The surface of the target that the binder covered was mostly greasy, with an acidic edge. A strand rich in isoleucine, valine and alanine ran beside a helix that offered leucine, valine and phenylalanine. Further along, glutamate and aspartate brought negative charge, and a threonine lay beyond them.

The target was ribosomal protein L11 methyltransferase from Bacillales, an enzyme that methylates a protein of the ribosome; the sequence used may be only one of its domains. The binder was a nanobody, a single antibody domain that reaches its target mainly through three loops, CDR1, CDR2 and CDR3. Every structure and every outcome described here was computed by a model, and none was measured in an experiment.

Target sequence: MLDGVFERVDVIVANILAEVILLFPEDVYNTLKPGGLFIASGIIAEKAETVREAIRAAGLTVLTTEVQGDWVAVIAKRGEN

Starting binder sequence: QVQLQESGGGLVQPGGSLRLSCIASGRTSSLNVMGWFRQVPGKERTFVSGISLRSDSTYYVNSVKGRFTISRDRAKNTVYLQMNSLKPEDTAVYYCAAFELLSTTLYWGQGTQVTVSS

A model of the two together, with the target as the first chain:
């Protein structure tokens, strides 16, 4: 029996390093409502492509990558359906 | 809330082994990831290894890959870090961490000292 409620949200913002993000991209997809946004920051630039690939593999669409010095944020969307 | 309790730290010679444990208690059903960070005095906490609580997928930083193994016991809400072939540069305080995606919250344990010295 699942103890938790299967809850979906419009936006997930996670400021956490790439290595942790790589462990939950399917959870992001399943937690977002259709059309929802995932904003991931705290990613060192050399790991940005690895994070983007994991996000895409989970079924999200990468919209943009924003650069801030050696760090990036990746913005992705769950499709409307 | 979630509480994390580490154990298993200690003093070991180079080449030796230790096994760290972390027991999660409280509202643990919503946790997505558990893992380990370590901290040397005067430096930032750094990621060591993590495990997905949904898929059991694991990740290791390069410096520990092949030497450390993360695993978990689902029934005990416990995550383990088996540390083999320990080196002096592995000396640090090791912190258990747990991540809850829905609240974007990272929980921390109190830390356990690992010292690798001849």
């Amino acid at each position: 029996m699942l103890d938790g409620v299967f809850e979906r949200v419009d936006v997930i913002v996670a400021n956490i390093l790439a290595e942790v993000i790589l462990l939950f991209p399917e959870d992001v997809y399943n937690t977002l409502k259709p059309g929802g946004l995932f904003i991931a920051s705290g990613i060192i630039a050399e790991k940005a492509e690895t994070v983007r690939e994991a996000i895409r593999a989970a079924g999200l669409t990468v919209l943009t990558t924003e650069v801030q010095g050696d760090w990036v944020a990746v913005i992705a969307k769950r499709g409307e359906n | 809330q979630v509480q994390l309790q580490e154990s298993g730290g200690g003093l070991v010679q180079p080449g030796g082994s230790l096994r760290l444990s972390c027991i999660a208690s409280g509202r643990t059903s919503s946790l997505n990831v558990m893992g380990w960070f370590r901290q040397v005095p005067g430096k930032e906490r750094t990621f060591v290894s993590g495990i997905s609580l949904r898929s059991d997928s694991t990740y290791y930083v390069n410096s520990v890959k092949g030497r450390f193994t993360i695993s978990r016991d689902r029934a005990k809400n416990t995550v383990y870090l088996q540390m083999n072939s320990l080196k002096p540069e592995d000396t640090a305080v090791y912190y258990c961490a747990a991540f809850e995606l829905l609240s974007t919250t990272l929980y921390w344990g109190q830390g356990t000292q690992v010292t690798v010295s001849s």

Residues were numbered sequentially along each chain. In the starting model, the binder's CDR3 did much of the work. Its Phe99 lay against target Ile16 and Phe24, Leu101 sat among target Ile12, Phe24, Asp27 and Val28, Leu102 rested on target Glu7, and Leu106 covered target Ile16. From CDR1, Asn32 hydrogen-bonded to target Asp27 and Val33 met target Leu23 and Phe24. From CDR2, Arg54 lay along target Asp27, while Tyr59 covered target Glu19, Leu22 and Leu23. Two framework residues joined in: Phe37 against target Leu17, and Phe47 against target Glu19 and Val20. This was the first working design. Each mutant below was built on the working design of the moment and compared with it.

The first mutant was L106M, at the end of CDR3. Its engagement with the target was predicted to intensify, a plain gain, and it became the working design. Leu106 had packed against target Ile16, and Met106 did the same. Both side chains are nonpolar and similar in size, so the contacts did not explain the gain.

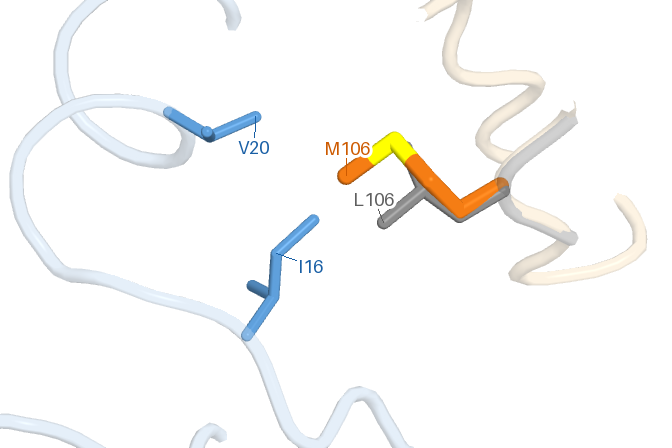
L106M in close-up, with the old side chain in gray, the new one in orange, and target residues Ile16 and Val20 in blue. In every panel, a dashed line is a polar contact in that particular model; only those that persist from model to model count as bonds in the text.

The next mutant was L101I+L102Y, two neighbors in CDR3. Together the mutations were predicted to weaken binding by a large margin, and the working design stayed. Leu101 had filled a space between target Ile12, Phe24, Asp27 and Val28, and Leu102 had rested on target Glu7. The mutant's model was too uncertain to show where either new side chain went. Isoleucine is as greasy as leucine but branches closer to the backbone, so shape may have mattered, though the two mutations could not be separated.

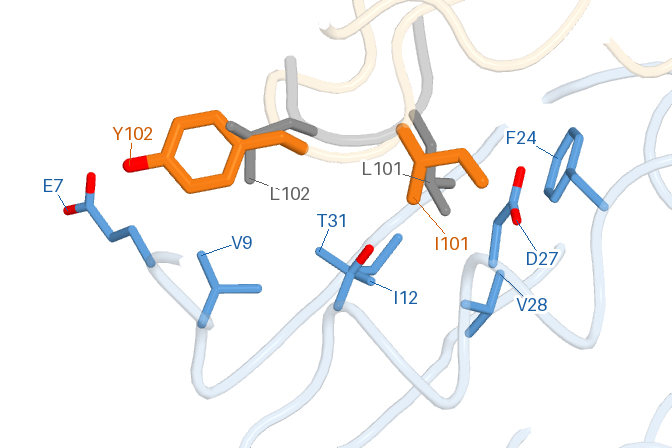
L101I and L102Y in close-up, with target residues Glu7, Val9, Ile12, Phe24, Asp27, Val28 and Thr31.

I51T+S57M+L102D changed two CDR2 positions and one in CDR3. The complex was predicted to be much looser than with the working design, which was kept. Residue 51 made only a glancing contact with target Leu23 before and after. Met57 settled more fully on that same leucine than Ser57 had. At the other end, Leu102 had leaned on target Glu7, while Asp102 only grazed target Thr31. An aspartate near a glutamate probably meets repulsion between like charges, but with three mutations at once the loss could not be pinned on this one.

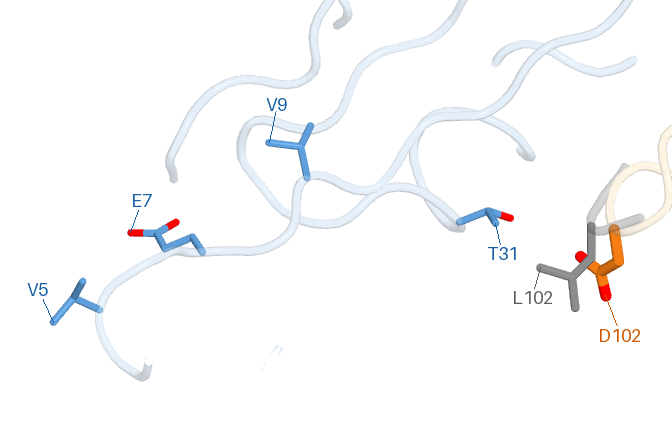
L102D in close-up, with target residues Val5, Glu7, Val9 and Thr31.

F99K was a single mutation in CDR3. For binding to the target it was predicted to be strongly detrimental, and the working design was unchanged. There, Phe99 had pressed its ring against target Ile16, Val20 and Phe24, three nonpolar side chains. No reliable position emerged for Lys99. The likely reason is that a positive charge is costly to bury among greasy neighbors that offer it no partner.

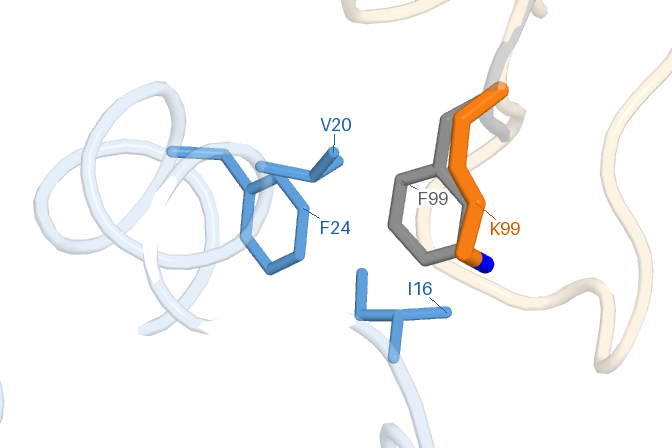
F99K in close-up, with target residues Ile16, Val20 and Phe24.

S29R was a single mutation in CDR1. The model suggested that it did not affect recognition of the target, so the working design was retained. Ser29 had made no lasting contact with the target, and neither did Arg29. The longer, charged side chain presumably stayed largely in water, where it had little to gain or lose.

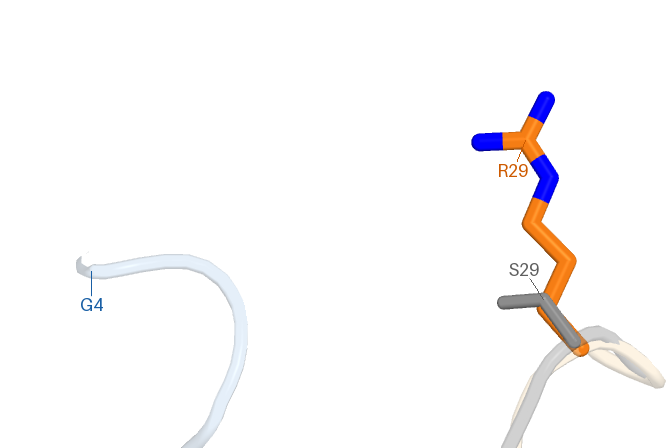
S29R in close-up, with target residue Gly4.

S29K+R54F+L101Y touched all three loops. The mutant's engagement with the target was predicted to fade severely, and the working design stood. Ser29 had been idle, but Arg54 had lain along target Asp27, and Leu101 had sat between target Ile12, Phe24, Asp27 and Val28. The new side chains could not be placed with any assurance. Phenylalanine gives up the positive charge that suits an aspartate, which may have contributed, but the trial did not divide the blame.

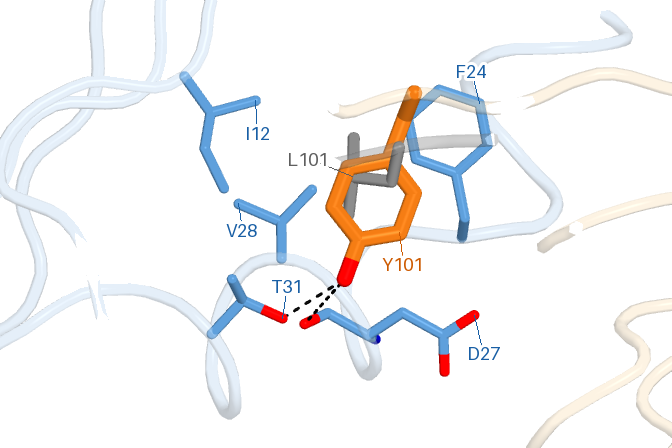
L101Y in close-up, with target residues Ile12, Phe24, Asp27, Val28 and Thr31.

S52W was a single mutation in CDR2. It was predicted to weaken binding greatly, and the working design was kept. Ser52 had only skimmed target Leu23. Trp52 made broad contact with target Phe24, Asp27 and Val28, but the binder now sat on the target in a different way. A side chain this large probably could not fit where the small serine had been without displacing the original arrangement.

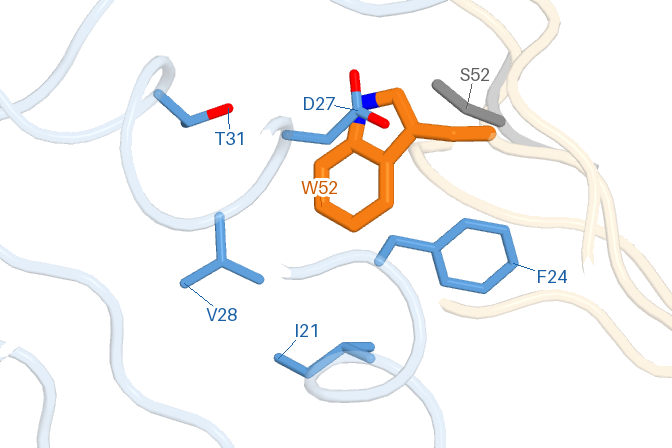
S52W in close-up, with the old binder laid onto the new pose and target residues Ile21, Phe24, Asp27, Val28 and Thr31.

S30A+L101K paired a CDR1 position with one in CDR3. The complex was predicted to be far looser than with the working design, which remained in place. Ser30 had no steady contact to lose. Leu101 had its usual place among target Ile12, Phe24, Asp27 and Val28, and the model could not settle on a position for Lys101. Although target Asp27 could attract a lysine, the isoleucine, phenylalanine and valine around it probably favor a nonpolar chain. The pairing left that unproven.

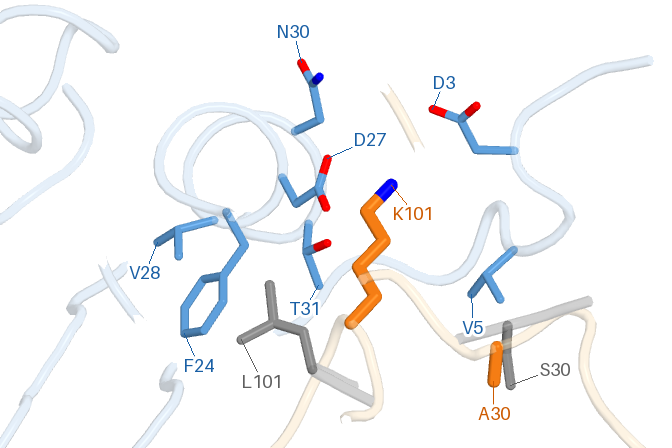
S30A and L101K in close-up, with the mutant laid onto the earlier design's pose and target residues Asp3, Val5, Phe24, Asp27, Val28, Asn30 and Thr31.

S52A+F99L+L101F changed one CDR2 residue and two in CDR3. For binding to the target the combination was predicted to be highly detrimental, and the working design did not change. Phe99 had covered target Ile16, Val20 and Phe24, while Leu101 had touched target Ile12, Phe24, Asp27 and Val28; Ser52 had merely grazed target Leu23. None of the three replacements had a trustworthy position. All of them were nonpolar, so greasiness alone was apparently not enough, and side-chain shape may have counted.

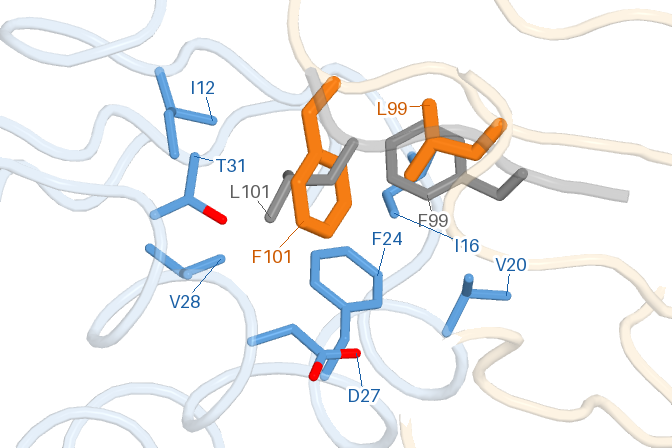
F99L and L101F in close-up, with target residues Ile12, Ile16, Val20, Phe24, Asp27, Val28 and Thr31.

T104R was a single mutation in CDR3. The model suggested that it severely hindered recognition of the target, and the working design was carried on. Thr104 had nestled against target Ala14. Arg104 left that residue and just brushed target Val13, and the contact between binder Leu102 and target Glu7 disappeared as well. Arginine was probably too long and too charged for a spot that a small side chain had filled.

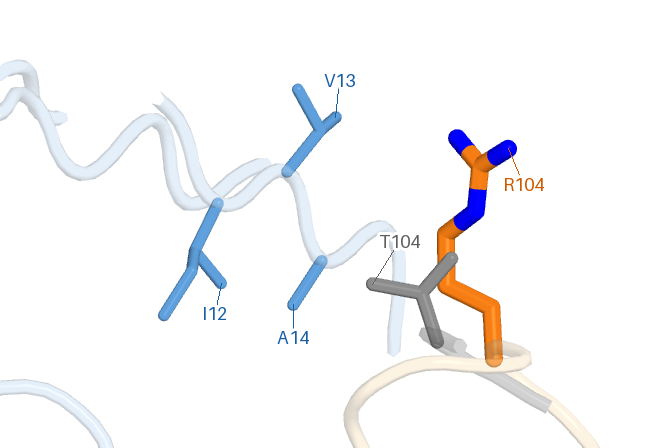
T104R in close-up, with target residues Ile12, Val13 and Ala14.

G50E+S57A+M106L made two changes in CDR2 and returned residue 106 to its starting leucine. The mutant's engagement with the target was predicted to fade drastically, and the working design held. Gly50 and Ser57 had each lightly touched target Leu23, and Met106 had covered target Ile16. No dependable placement was available for the new side chains. Glu50 would bring a negative charge close to a nonpolar leucine, a plausible cost, but the trial did not isolate it.

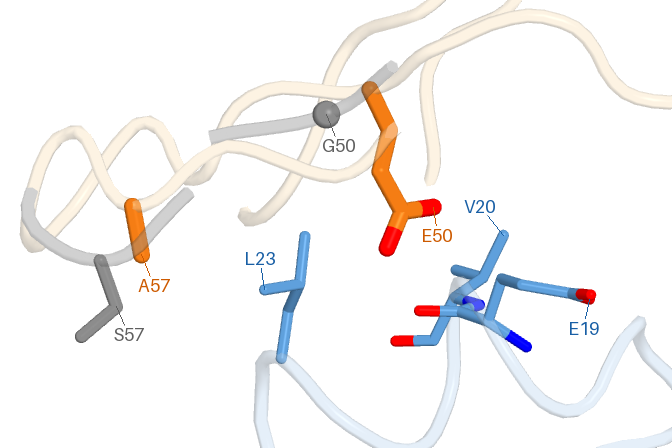
G50E and S57A in close-up, with target residues Glu19, Val20 and Leu23.

S30F was a single mutation in CDR1. It was predicted to have no real effect on binding, and the working design stayed as it was. Ser30 had held no steady contact, and Phe30 achieved only a slight touch on target Gly4. Glycine has no side chain for the ring to pack against, which probably left little to gain.

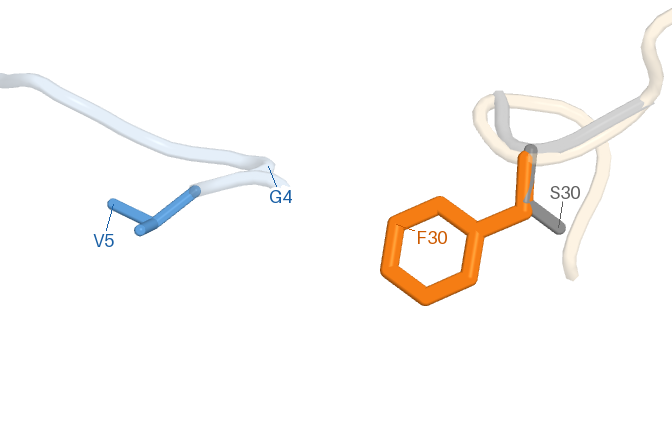
S30F in close-up, with target residues Gly4 and Val5.

S52N+L101A joined a CDR2 mutation to one in CDR3. The complex was predicted to be much looser than with the working design, which was not replaced. Ser52 had skimmed target Leu23, and Leu101 had reached target Ile12, Phe24, Asp27 and Val28. The model left both new side chains unresolved. Alanine is too short to fill the space a leucine fills, a likely part of the loss, although S52N came with it.

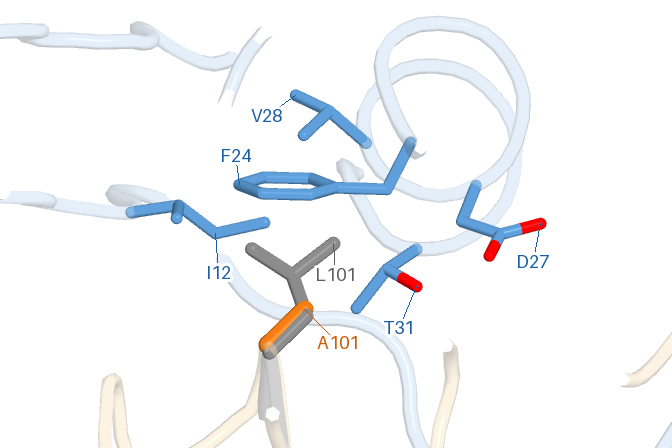
L101A in close-up, with target residues Ile12, Phe24, Asp27, Val28 and Thr31.

S55R+T104N combined a CDR2 mutation with one in CDR3. For binding to the target the pair was predicted to be beneficial, a plain gain, and it became the working design. Ser55 had been idle, whereas Arg55 packed against target Glu26 and formed a salt bridge with it. Asn104 kept the contact with target Ala14 that Thr104 had made, and its side chain added a hydrogen bond to the backbone of target Asn15. Binder Leu102 gave up target Glu7. The new polar contacts probably helped, but the trial did not show how much each mutation contributed.

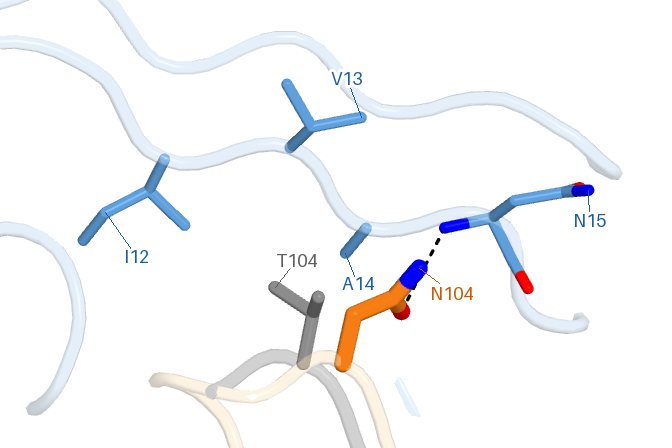
T104N in close-up, with target residues Ile12, Val13, Ala14 and Asn15.

N32K+L102Y came next, in CDR1 and CDR3. The model suggested that the pair badly hindered recognition of the target, and the working design was kept. Asn32 had hydrogen-bonded to target Asp27; Lys32 packed against that aspartate without the bond. Binder Arg54 gained a salt bridge with the same residue. Leu102, which now rested on target Thr31, gave way to a tyrosine that lay on target Val9. Contacts were exchanged more than lost, so they did not account for so large a drop.

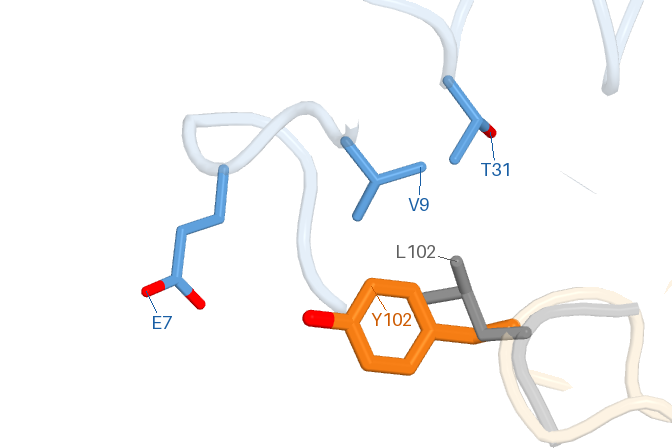
L102Y in close-up, with target residues Glu7, Val9 and Thr31.

R54Y+F99V+N104W altered CDR2 once and CDR3 twice. The mutant's engagement with the target was predicted to fade sharply, and the working design remained. Tyr54 scarcely met target Asp27, which Arg54 had covered. Val99 moved to target Leu17 and Ile21, away from the Ile16, Val20 and Phe24 that Phe99 had held. Trp104 lay on target Val11, losing both Ala14 and the hydrogen bond to Asn15. The whole binder shifted: Phe37 traded target Leu17 for Ile16 and Val20, Phe47 gained Leu23, Val33 lost Leu23, and Asn32 lost its bond to Asp27. The bulk of Trp104 may have forced the shift, though any of the three could have taken part.

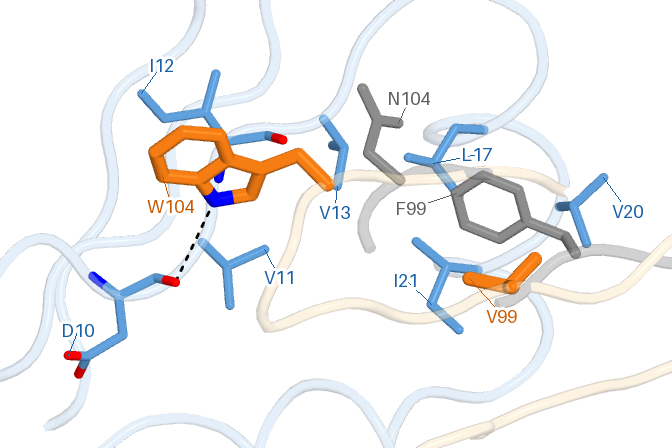
F99V and N104W in close-up, with target residues Asp10, Val11, Ile12, Val13, Leu17, Val20 and Ile21.

D56G+F99Y+M106L changed one CDR2 residue and two in CDR3, again returning residue 106 to leucine. Together they were predicted to improve binding, a plain gain, and the mutant became the working design. Residue 56 touched nothing steadily before or after. Tyr99 kept all of Phe99's partners, target Ile16, Val20 and Phe24, and Leu106 stayed on target Ile16 as Met106 had. Tyrosine preserves the aromatic ring, which probably explains why those contacts survived, but the unchanged contacts did not reveal where the gain came from.

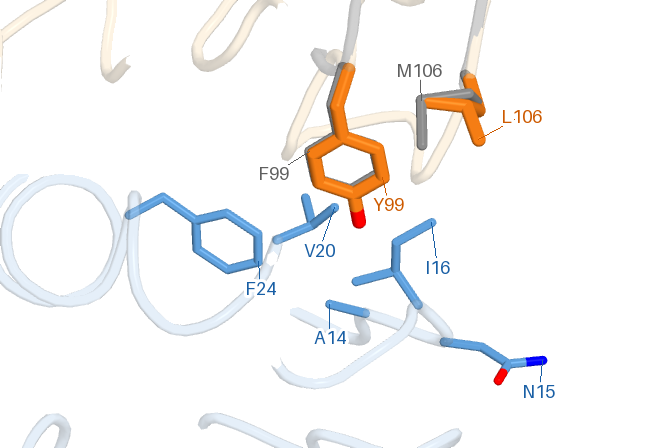
F99Y and M106L in close-up, with target residues Ala14, Asn15, Ile16, Val20 and Phe24.

That last mutant was the best design overall, predicted to bind far more tightly than the starting one. It differed from the start by S55R, D56G, F99Y and T104N, with residue 106 back to leucine.

Final binder sequence: QVQLQESGGGLVQPGGSLRLSCIASGRTSSLNVMGWFRQVPGKERTFVSGISLRRGSTYYVNSVKGRFTISRDRAKNTVYLQMNSLKPEDTAVYYCAAYELLSNTLYWGQGTQVTVSS

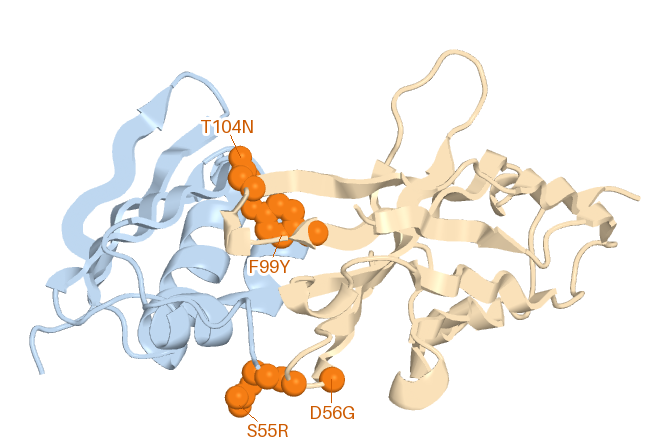
The whole final complex, with the target in pale blue, the binder in pale orange, and the side chains that differ from the start as orange spheres.

The predictions favored a binder that set a greasy CDR3 against the strand and helix and ringed it with well-placed polar contacts. At 99 they favored an aromatic ring over target Ile16, Val20 and Phe24: lysine alone was very costly, and leucine and valine appeared only in combinations that failed badly. At 101 leucine was the safest choice, since isoleucine, tyrosine, lysine, phenylalanine and alanine all came with large predicted losses, though never alone. Leucine at 102 earned similar but less certain support, as aspartate and tyrosine were tried only alongside other changes. At 106 leucine and methionine both served against Ile16.

Position 104 called for a compact side chain beside target Ala14. Asparagine, able to hydrogen-bond to the backbone of Asn15, was part of a predicted gain; arginine alone was strongly unfavorable, and tryptophan fared badly in company. Near the acidic edge, arginine at 55 suited target Glu26, arginine at 54 suited Asp27, and asparagine at 32 could hydrogen-bond to Asp27, though no trial tested these three alone. Position 52 was best left small, given the large predicted cost of tryptophan. Positions 29 and 30 mattered little when changed singly to arginine and phenylalanine. Val33, Phe37, Phe47 and Tyr59 were never varied; their nonpolar and aromatic contacts are reasonable to keep, but their importance remains untested even in the model.